Binder helices against the active-site face of a glutaredoxin

Target, a glutaredoxin from Spirochaetales (the sequence may be one domain of it): MFDYVEYITVEGPNKNHDVEVYALSTCGFCKRALAFLRDQGISHRYIHVDLIPIEIKNKIKEALHDQFKEHVSFPFAVIDGKTTLIGFIESDWRKTLLDTK
Starting design, a 92-residue minibinder: GSLLAKKAIFRRNFLRYQRELTEKMEKKVEKKLKKAGNDKKKNRKLFAKHSEFQDNFIEIEWLLEEAEDEESFRRLKEEFAEKLRKIRRLLA

In silico complex, binder last:
């Protein structure tokens, strides 16, 4: 979470996880990830990093890489502040966000 | 014509290329994701390539917004031509 970023918050009945998504507005995989979250009723917040100044986008990418030691690809989701989902693969997102165990 | 008019023509052409090439890239990535199945390393590489593809367009869009004179507009056109070559390699 970055204080200098204005996230868009989407409320849903499933609040089991803190879900934060970094996306590109022109990316179909990003659109599908956000649609999945909405369709499953999962509370989340997101930002389209291609729609903010490029210096801020680069700052976000560096911070995510440094914090999680991951190559930043989109969509990039941070779950509960400690694990990541990178790229949209629905089965991985279901297992992480809808796992009943 | 004026720089403003030149930028408008460039933007229209840029948006057409962006739309068309993004469609091709996403179809290609989708096919490869299906073939890779649950291979996480391969899937990560595919999304990294897709993000690199998108970064090329994002960078050109910002250079377009920053172009305020004929020199910077000329540099933008040169950068776009170079980025298109890179994008076509990613699509190959």
């Amino acid at each position: 979470m970055f204080d200098y970023v204005e996230y868009i918050t989407v409320e849903g009945p499933n609040k089991n996880h803190d879900v934060e998504v970094y996306a590109l507005s022109t990316c179909g995989f990003c659109k599908r990830a956000l649609a999945f979250l909405r369709d499953q009723g999962i509370s989340h917040r997101y930002i389209h990093v291609d729609l903010i100044p490029i210096e801020i986008k680069n700052k976000i990418k560096e911070a995510l890489h440094d914090q999680f030691k991951e190559h930043v690809s989109f969509p990039f989701a941070v779950i509960d502040g400690k694990t990541t989902l990178i790229g949209f693969i629905e089965s991985d997102w279901r297992k992480t966000l809808l796992d009943t165990k | 014509g004026s720089l403003l008019a030149k930028k408008a023509i460039f933007r229209r052409n840029f948006l057409r290329y962006q739309r068309e090439l993004t469609e091709k890239m996403e179809k290609k990535v989708e096919k490869k994701l299906k073939k890779a199945g649950n291979d996480k390393k391969k899937n990560r590489k595919l999304f990294a390539k897709h993000s690199e593809f998108q970064d090329n367009f994002i960078e050109i869009e910002w250079l377009l917004e920053e172009a305020e004179d004929e020199e910077s507009f000329r540099r933008l056109k040169e950068e776009f031509a170079e980025k298109l070559r890179k994008i076509r390699r990613l699509l190959a």

Glutaredoxins are small redox proteins whose active site carries a Cys-X-X-Cys motif, here beginning at the target's Cys27. The site used in this work surrounds that motif. It combines a greasy part (Leu24, Phe29, Ile54, Ile86, Phe88 and Ile89 of the target) with charged residues of both signs: Arg32, Lys57 and Lys61 are basic, while Asp50, Glu55, Glu70 and Asp92 are acidic.

The starting binder met this surface with its first two helices. On helix 1, Val29 and Leu33 rested on the target's Phe29, and Glu30 paired with Arg32. On helix 2, Phe47 sat among the target's Phe29, Gly87, Phe88 and Ile89, Arg44 paired with Glu70, and Asp55 paired with Lys57 and Lys61. Everything said here about structure and binding was computed by structure prediction; none of it was measured.

Step 1 put arginine in place of Lys40 and proline in place of Ala48, both on helix 2 of the binder. With the two introduced, the complex with the target was predicted to be weaker, and the working design stayed as it was. Lys40 had only grazed the target's Asp92, and Arg40 sat near Thr84 instead. The backbone of Ala48 had hydrogen-bonded to the target's Ser73; Pro48 lost that bond and leaned on His71. Proline fits poorly inside a helix, which may be why nearby Phe47 and His50 also lost contacts.

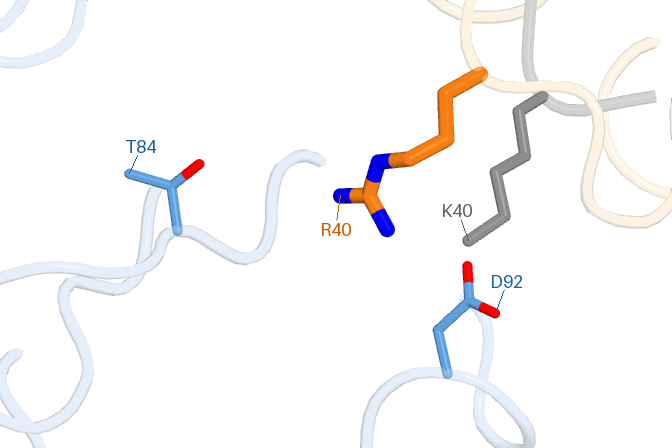
Arginine in place of the binder's Lys40, with the old side chain in gray, the new one in orange and the target's Thr84 and Asp92 in blue. Each close-up shows one of several predicted models, with close polar atoms joined by dashes; the text follows the consensus of the predictions, so the two can differ.

Step 2 put leucine in place of Glu26 on helix 1 and histidine in place of Lys40 on helix 2. As a result, predicted affinity toward the target was lost by a wide margin, and neither replacement was kept. The side chain of Glu26 had hydrogen-bonded to the backbone of the target's Gly28 and touched Phe29. The new complex was not predicted with confidence, so its contacts cannot be read. Leucine has no polar group to replace that hydrogen bond, a likely part of the loss.

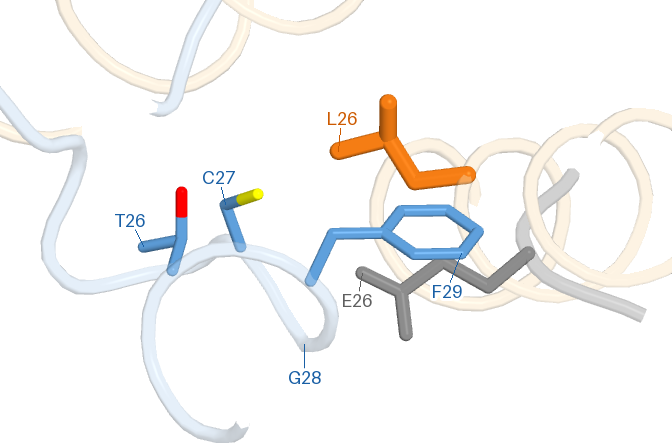
Leucine in place of the binder's Glu26, laid onto the earlier design's pose, near the target's Thr26, Cys27, Gly28 and Phe29.

Step 3 put aspartate in place of Glu26 and serine in place of Trp62, near the end of helix 2. The takeaway for this pair: predicted binding improved, and both entered the working design. Asp26 kept the side-chain hydrogen bond to the backbone of the target's Gly28 but gave up the contact with Phe29. Ser62 still touched the target's Ile54, as the much larger tryptophan had. The contacts do not explain the gain, and the two replacements were not separated.

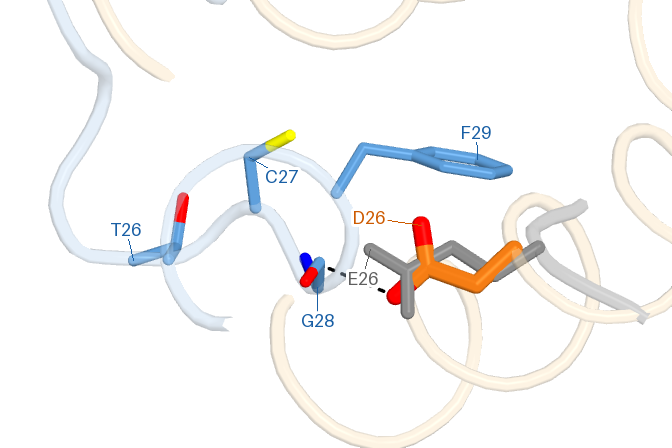
Aspartate in place of the binder's Glu26, near the target's Thr26, Cys27, Gly28 and Phe29.

Step 4 put threonine in place of Asp26 and tyrosine in place of His50 on helix 2. Within the binding region, the pair was predicted to disfavor binding strongly, and the working design was unchanged. Thr26 touched the target's Phe29 but lost the bond to Gly28. Tyr50 made its own bond to the backbone of Gly28 and kept the contacts with Cys27 and Phe29. Elsewhere on helix 2, Ala48 and Ser51 lost their hydrogen bonds to the target and Ile58 lost Ile54. The bulkier tyrosine may have disturbed that helix's fit.

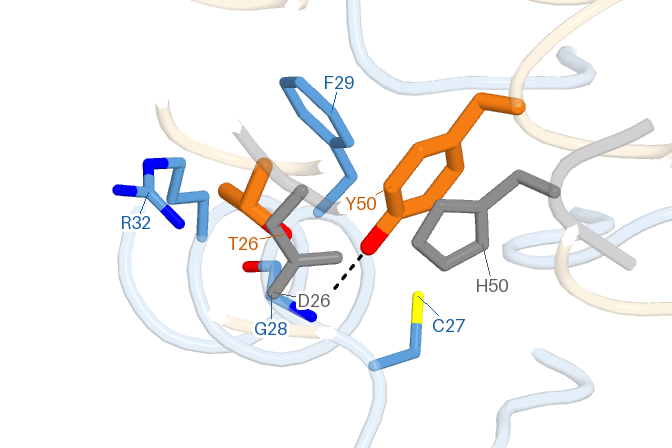
Tyrosine in place of the binder's His50 and threonine in place of Asp26, near the target's Cys27, Gly28, Phe29 and Arg32.

Step 5 made three replacements on helix 2: asparagine in place of Arg44, glutamine in place of Phe47 and threonine in place of Ser51. With these introduced, the complex was predicted to be far weaker, and none was carried forward. Arg44 had paired with the target's Glu70 and lain against Ile86, Phe47 had filled the greasy patch, and Ser51 had bonded to the backbone of Phe74. No reliable new contacts were predicted. Polar glutamine is probably a poor substitute for an aromatic ring in that patch.

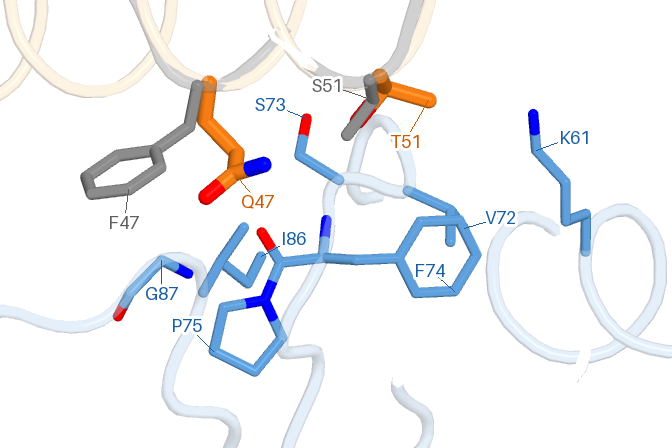
Glutamine in place of the binder's Phe47 and threonine in place of Ser51, laid onto the earlier design's pose, near the target's Lys61, Val72, Ser73, Phe74, Pro75, Ile86 and Gly87.

Step 6 put arginine in place of Gln18 on helix 1, and asparagine in place of Ser51 and lysine in place of Glu66 on helix 2. As a result, predicted affinity toward the target was gained, and all three joined the working design. Gln18 had only brushed the target's Thr26; Arg18 hydrogen-bonded to it and paired with Asp50. Asn51 kept the bond to the backbone of Phe74 and touched its side chain as well. Glu66 had faced the target's Glu55, like against like, whereas Lys66 formed a salt bridge with it. Better charge matching probably helped.

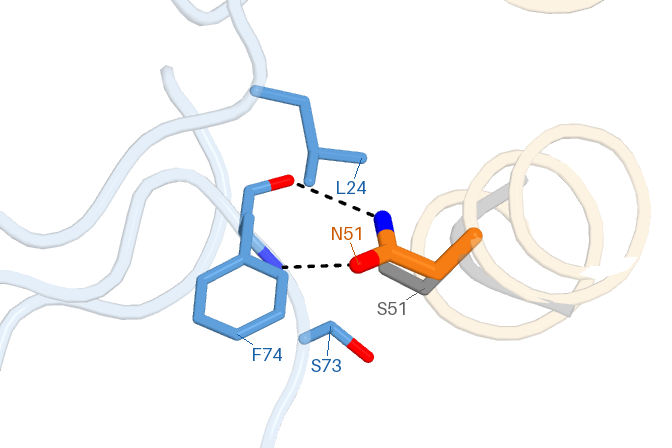
Asparagine in place of the binder's Ser51, near the target's Leu24, Ser73 and Phe74.

Step 7 put alanine in place of Leu33 on helix 1, and histidine in place of both Arg44 and Asn51 on helix 2. The takeaway for this set: predicted binding deteriorated badly, and the working design stood. Leu33 had rested on the target's Phe29, Arg44 had held Glu70 and Ile86, and Asn51 had held Ser73 and Phe74. The new placement was too uncertain to show what replaced them. Alanine offers much less greasy surface than leucine, which may have contributed.

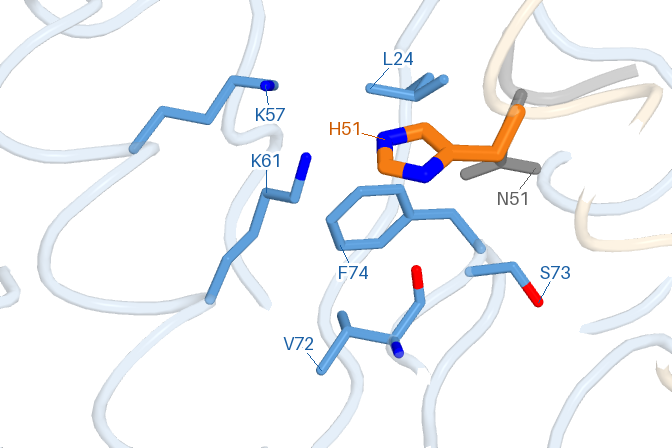
Histidine in place of the binder's Asn51, near the target's Leu24, Lys57, Lys61, Val72, Ser73 and Phe74.

Step 8 put valine in place of Thr22 and alanine in place of Glu30 on helix 1, and glutamate in place of Asp55 on helix 2. Within the binding region, the set was predicted to disfavor binding, and it was dropped. Residue 22 made only passing contact either way. Glu55 kept both salt bridges, to the target's Lys57 and Lys61. Ala30, being uncharged, could not pair with the target's Arg32 as Glu30 had, and that is the likeliest cost.

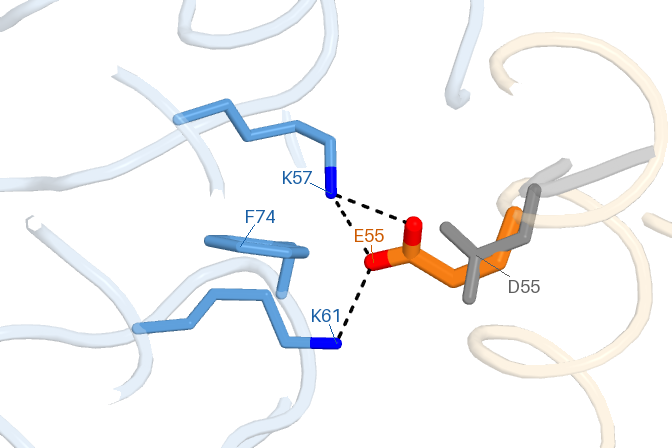
Glutamate in place of the binder's Asp55, near the target's Lys57, Lys61 and Phe74.

Step 9 put glutamate back in place of Asp26 and valine in place of Ser62. With both introduced, the complex was predicted to be much weaker, so Asp26 and Ser62 remained. Glu26 kept the bond to the target's Gly28 and regained Phe29, and Val62 still touched Ile54. The losses lay elsewhere: Arg44 came away from Ile86, His50 from Phe29 and Ile58 from Ile54. The contacts at the two replaced positions do not explain the drop.

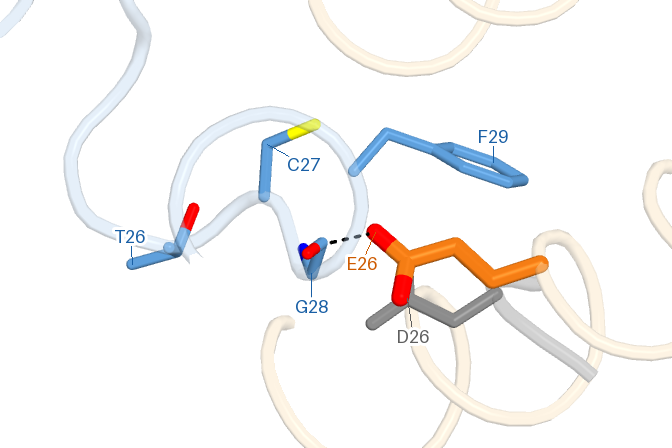
Glutamate in place of the binder's Asp26, near the target's Thr26, Cys27, Gly28 and Phe29.

Step 10 put asparagine in place of Glu30 on helix 1, and glutamate in place of Asn43 and phenylalanine in place of Ala48 on helix 2. As a result, predicted affinity toward the target was lost heavily, and the working design did not change. Asn30 merely grazed the target's Phe29 and Arg32, without the salt bridge. Glu43 still touched Ile89 but sat close to Asp92, and Phe48 hydrogen-bonded to Ser73 through its backbone. Repulsion between the two acids may have been part of the problem.

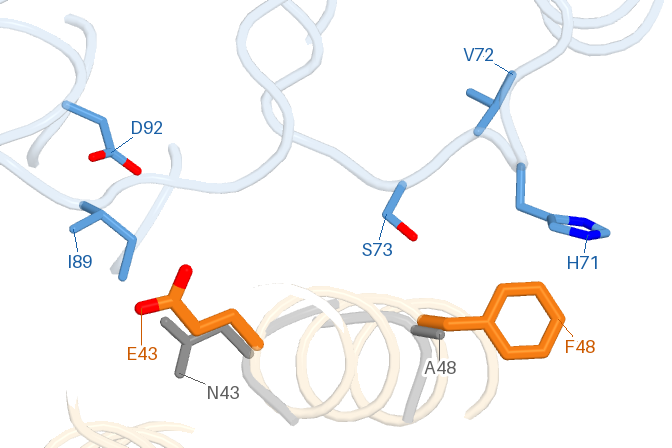
Glutamate in place of the binder's Asn43 and phenylalanine in place of Ala48, near the target's His71, Val72, Ser73, Ile89 and Asp92.

Step 11 put valine in place of Thr22, arginine in place of Asn43 and methionine in place of Gln54. The takeaway for this set: predicted binding held steady, and the working design was kept. Arg43 stayed on the target's Ile89 and added a salt bridge with Asp92. Met54 gave up Gln54's hydrogen bond to Thr26 but spread over Leu24, Thr26 and Cys27. Meanwhile Arg18 lost its hydrogen bond to Thr26 and its pairing with Asp50. The gains and losses may simply have offset each other.

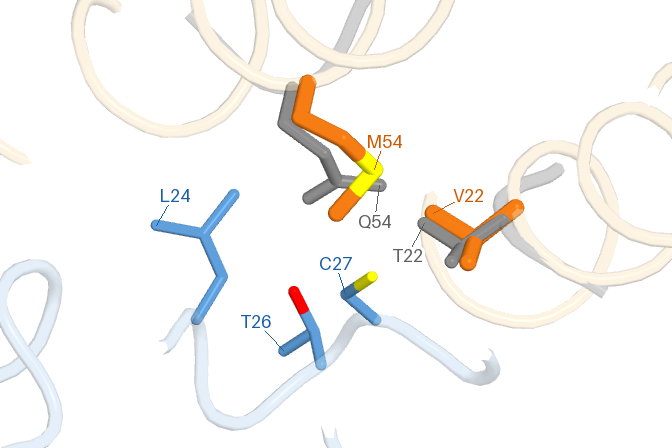
Methionine in place of the binder's Gln54 and valine in place of Thr22, near the target's Leu24, Thr26 and Cys27.

Step 12 put threonine in place of Arg44, serine in place of Gln54 and glutamine in place of Ile58, all on helix 2. Within the binding region, the set was predicted to disfavor binding strongly, and none was retained. Thr44 had no steady contact with the target, and Ser54 only skimmed Leu24. Gln58 held Ile58's neighbors, Asp50, Ile54 and Lys57, and added a hydrogen bond to Lys57. Arg18 again lost its polar contacts. Threonine carries no charge to pair with the target's Glu70, a plausible contributor.

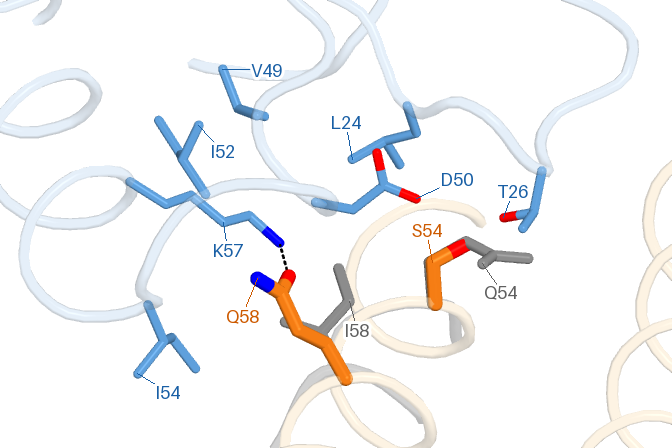
Glutamine in place of the binder's Ile58 and serine in place of Gln54, near the target's Leu24, Thr26, Val49, Asp50, Ile52, Ile54 and Lys57.

Step 13 made three replacements on helix 1: valine in place of Ile9, valine in place of Thr22 and alanine in place of Val29. With these introduced, the complex was predicted to be far weaker, and the working design stayed put. Residue 9 had no steady contact with the target before or after, and residue 22 had little. Ala29 still touched the target's Phe29, but it is smaller than valine and probably covered the ring less well.

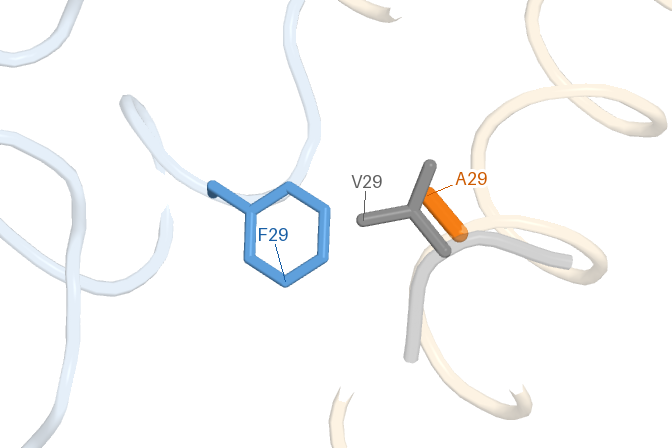
Alanine in place of the binder's Val29, near the target's Phe29.

Step 14 put isoleucine in place of Glu30, histidine in place of Phe47 and arginine in place of Lys66. As a result, predicted affinity toward the target was lost by a wide margin, and all three were discarded. Glu30 had paired with the target's Arg32, Phe47 had filled the greasy patch and Lys66 had paired with Glu55. The prediction gave no dependable view of the new contacts. Histidine is aromatic but more polar than phenylalanine, which may suit that patch less.

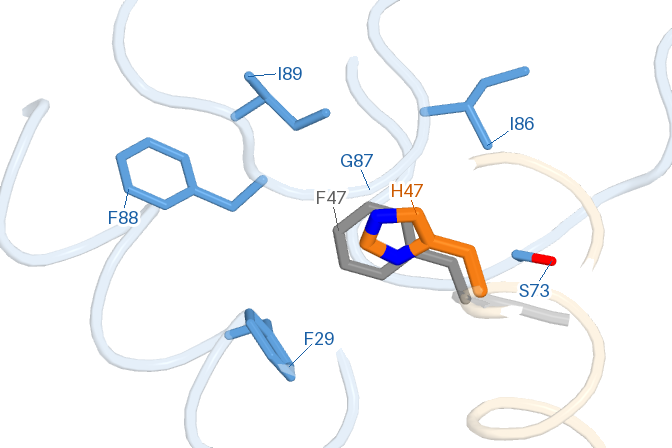
Histidine in place of the binder's Phe47, laid onto the earlier design's pose, near the target's Phe29, Ser73, Ile86, Gly87, Phe88 and Ile89.

Step 15 put alanine in place of Glu23 on helix 1 and in place of Glu79 on helix 3. The takeaway for this pair: predicted binding held steady, and the working design kept both glutamates. Neither position had a steady contact with the target before or after, which fits the lack of change.

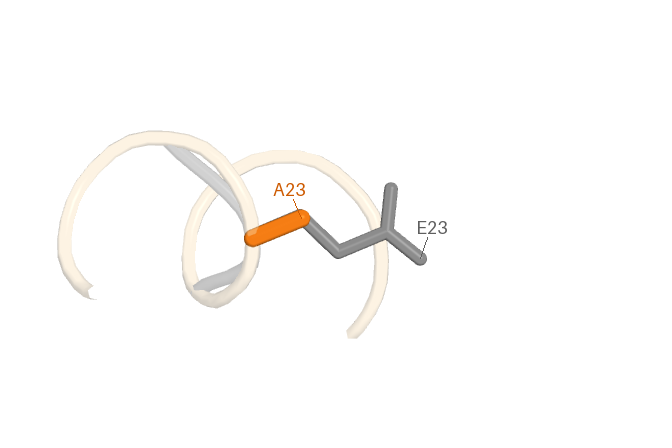
Alanine in place of the binder's Glu23, with no target residue close enough to be drawn.

Step 16 put methionine in place of both His50 and Gln54 on helix 2, and asparagine in place of Arg88 on helix 3. The set was predicted to favor binding to the target, and it entered the working design. Met50 kept the target's Cys27 but not Phe29, and Met54 covered Leu24 and Thr26 without Gln54's hydrogen bond. Residue 88 had no steady contact either way. Asp26 gained a salt bridge with the target's Arg32, while Arg18 lost its contacts with Thr26 and Asp50. Methionine's greasy side chain may suit this area, though the set was not taken apart.

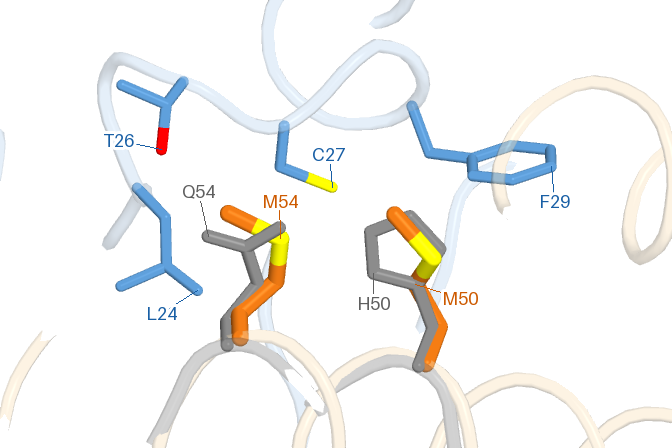
Methionine in place of the binder's Gln54 and His50, near the target's Leu24, Thr26, Cys27 and Phe29.

That working design was the best of the series, and its predicted binding was far better than the starting design's.
Final design: GSLLAKKAIFRRNFLRYRRELTEKMDKKVEKKLKKAGNDKKKNRKLFAKMNEFMDNFIEIESLLEKAEDEESFRRLKEEFAEKLRKINRLLA

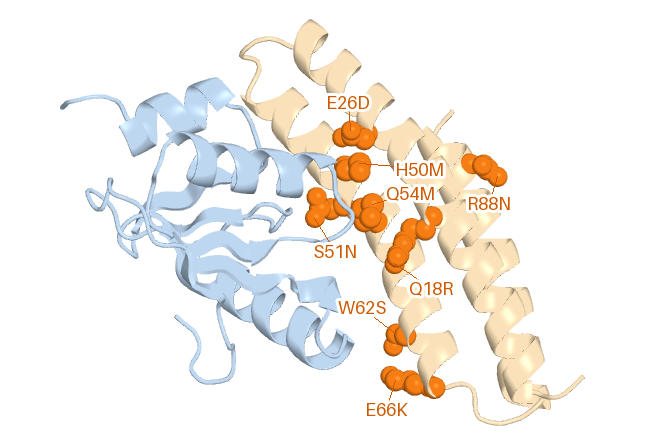
The whole final complex, with the target in pale blue, the binder in pale orange and the side chains that differ from the start as orange spheres.

What the predictions favored on this target was a greasy core ringed by matched charges. Phe47 anchored the core; glutamine and histidine there both came in sets that fell sharply. Val29 and Leu33 covered the target's Phe29, and trimming either to alanine accompanied a large loss. Methionine at 50 and 54 came with the last gain, and at 54 it had also been part of a neutral set. Ile58 belonged to the same greasy surface.

Around that core, Arg44 faced the target's Glu70, and every set that replaced it did far worse. Asp55 faced Lys57 and Lys61, and Lys66 faced Glu55. An acid was favored at 26, with aspartate ahead of glutamate, though other replacements always came along. Asn51, bonded to the backbone of Phe74, came with a gain, while threonine and histidine there sat in losing sets.

The predictions advised against an acid at 43, near the target's Asp92, and against proline or phenylalanine at 48, each with the doubt that comes from grouped replacements. Positions without steady contact, such as 23 and 79, looked free to vary.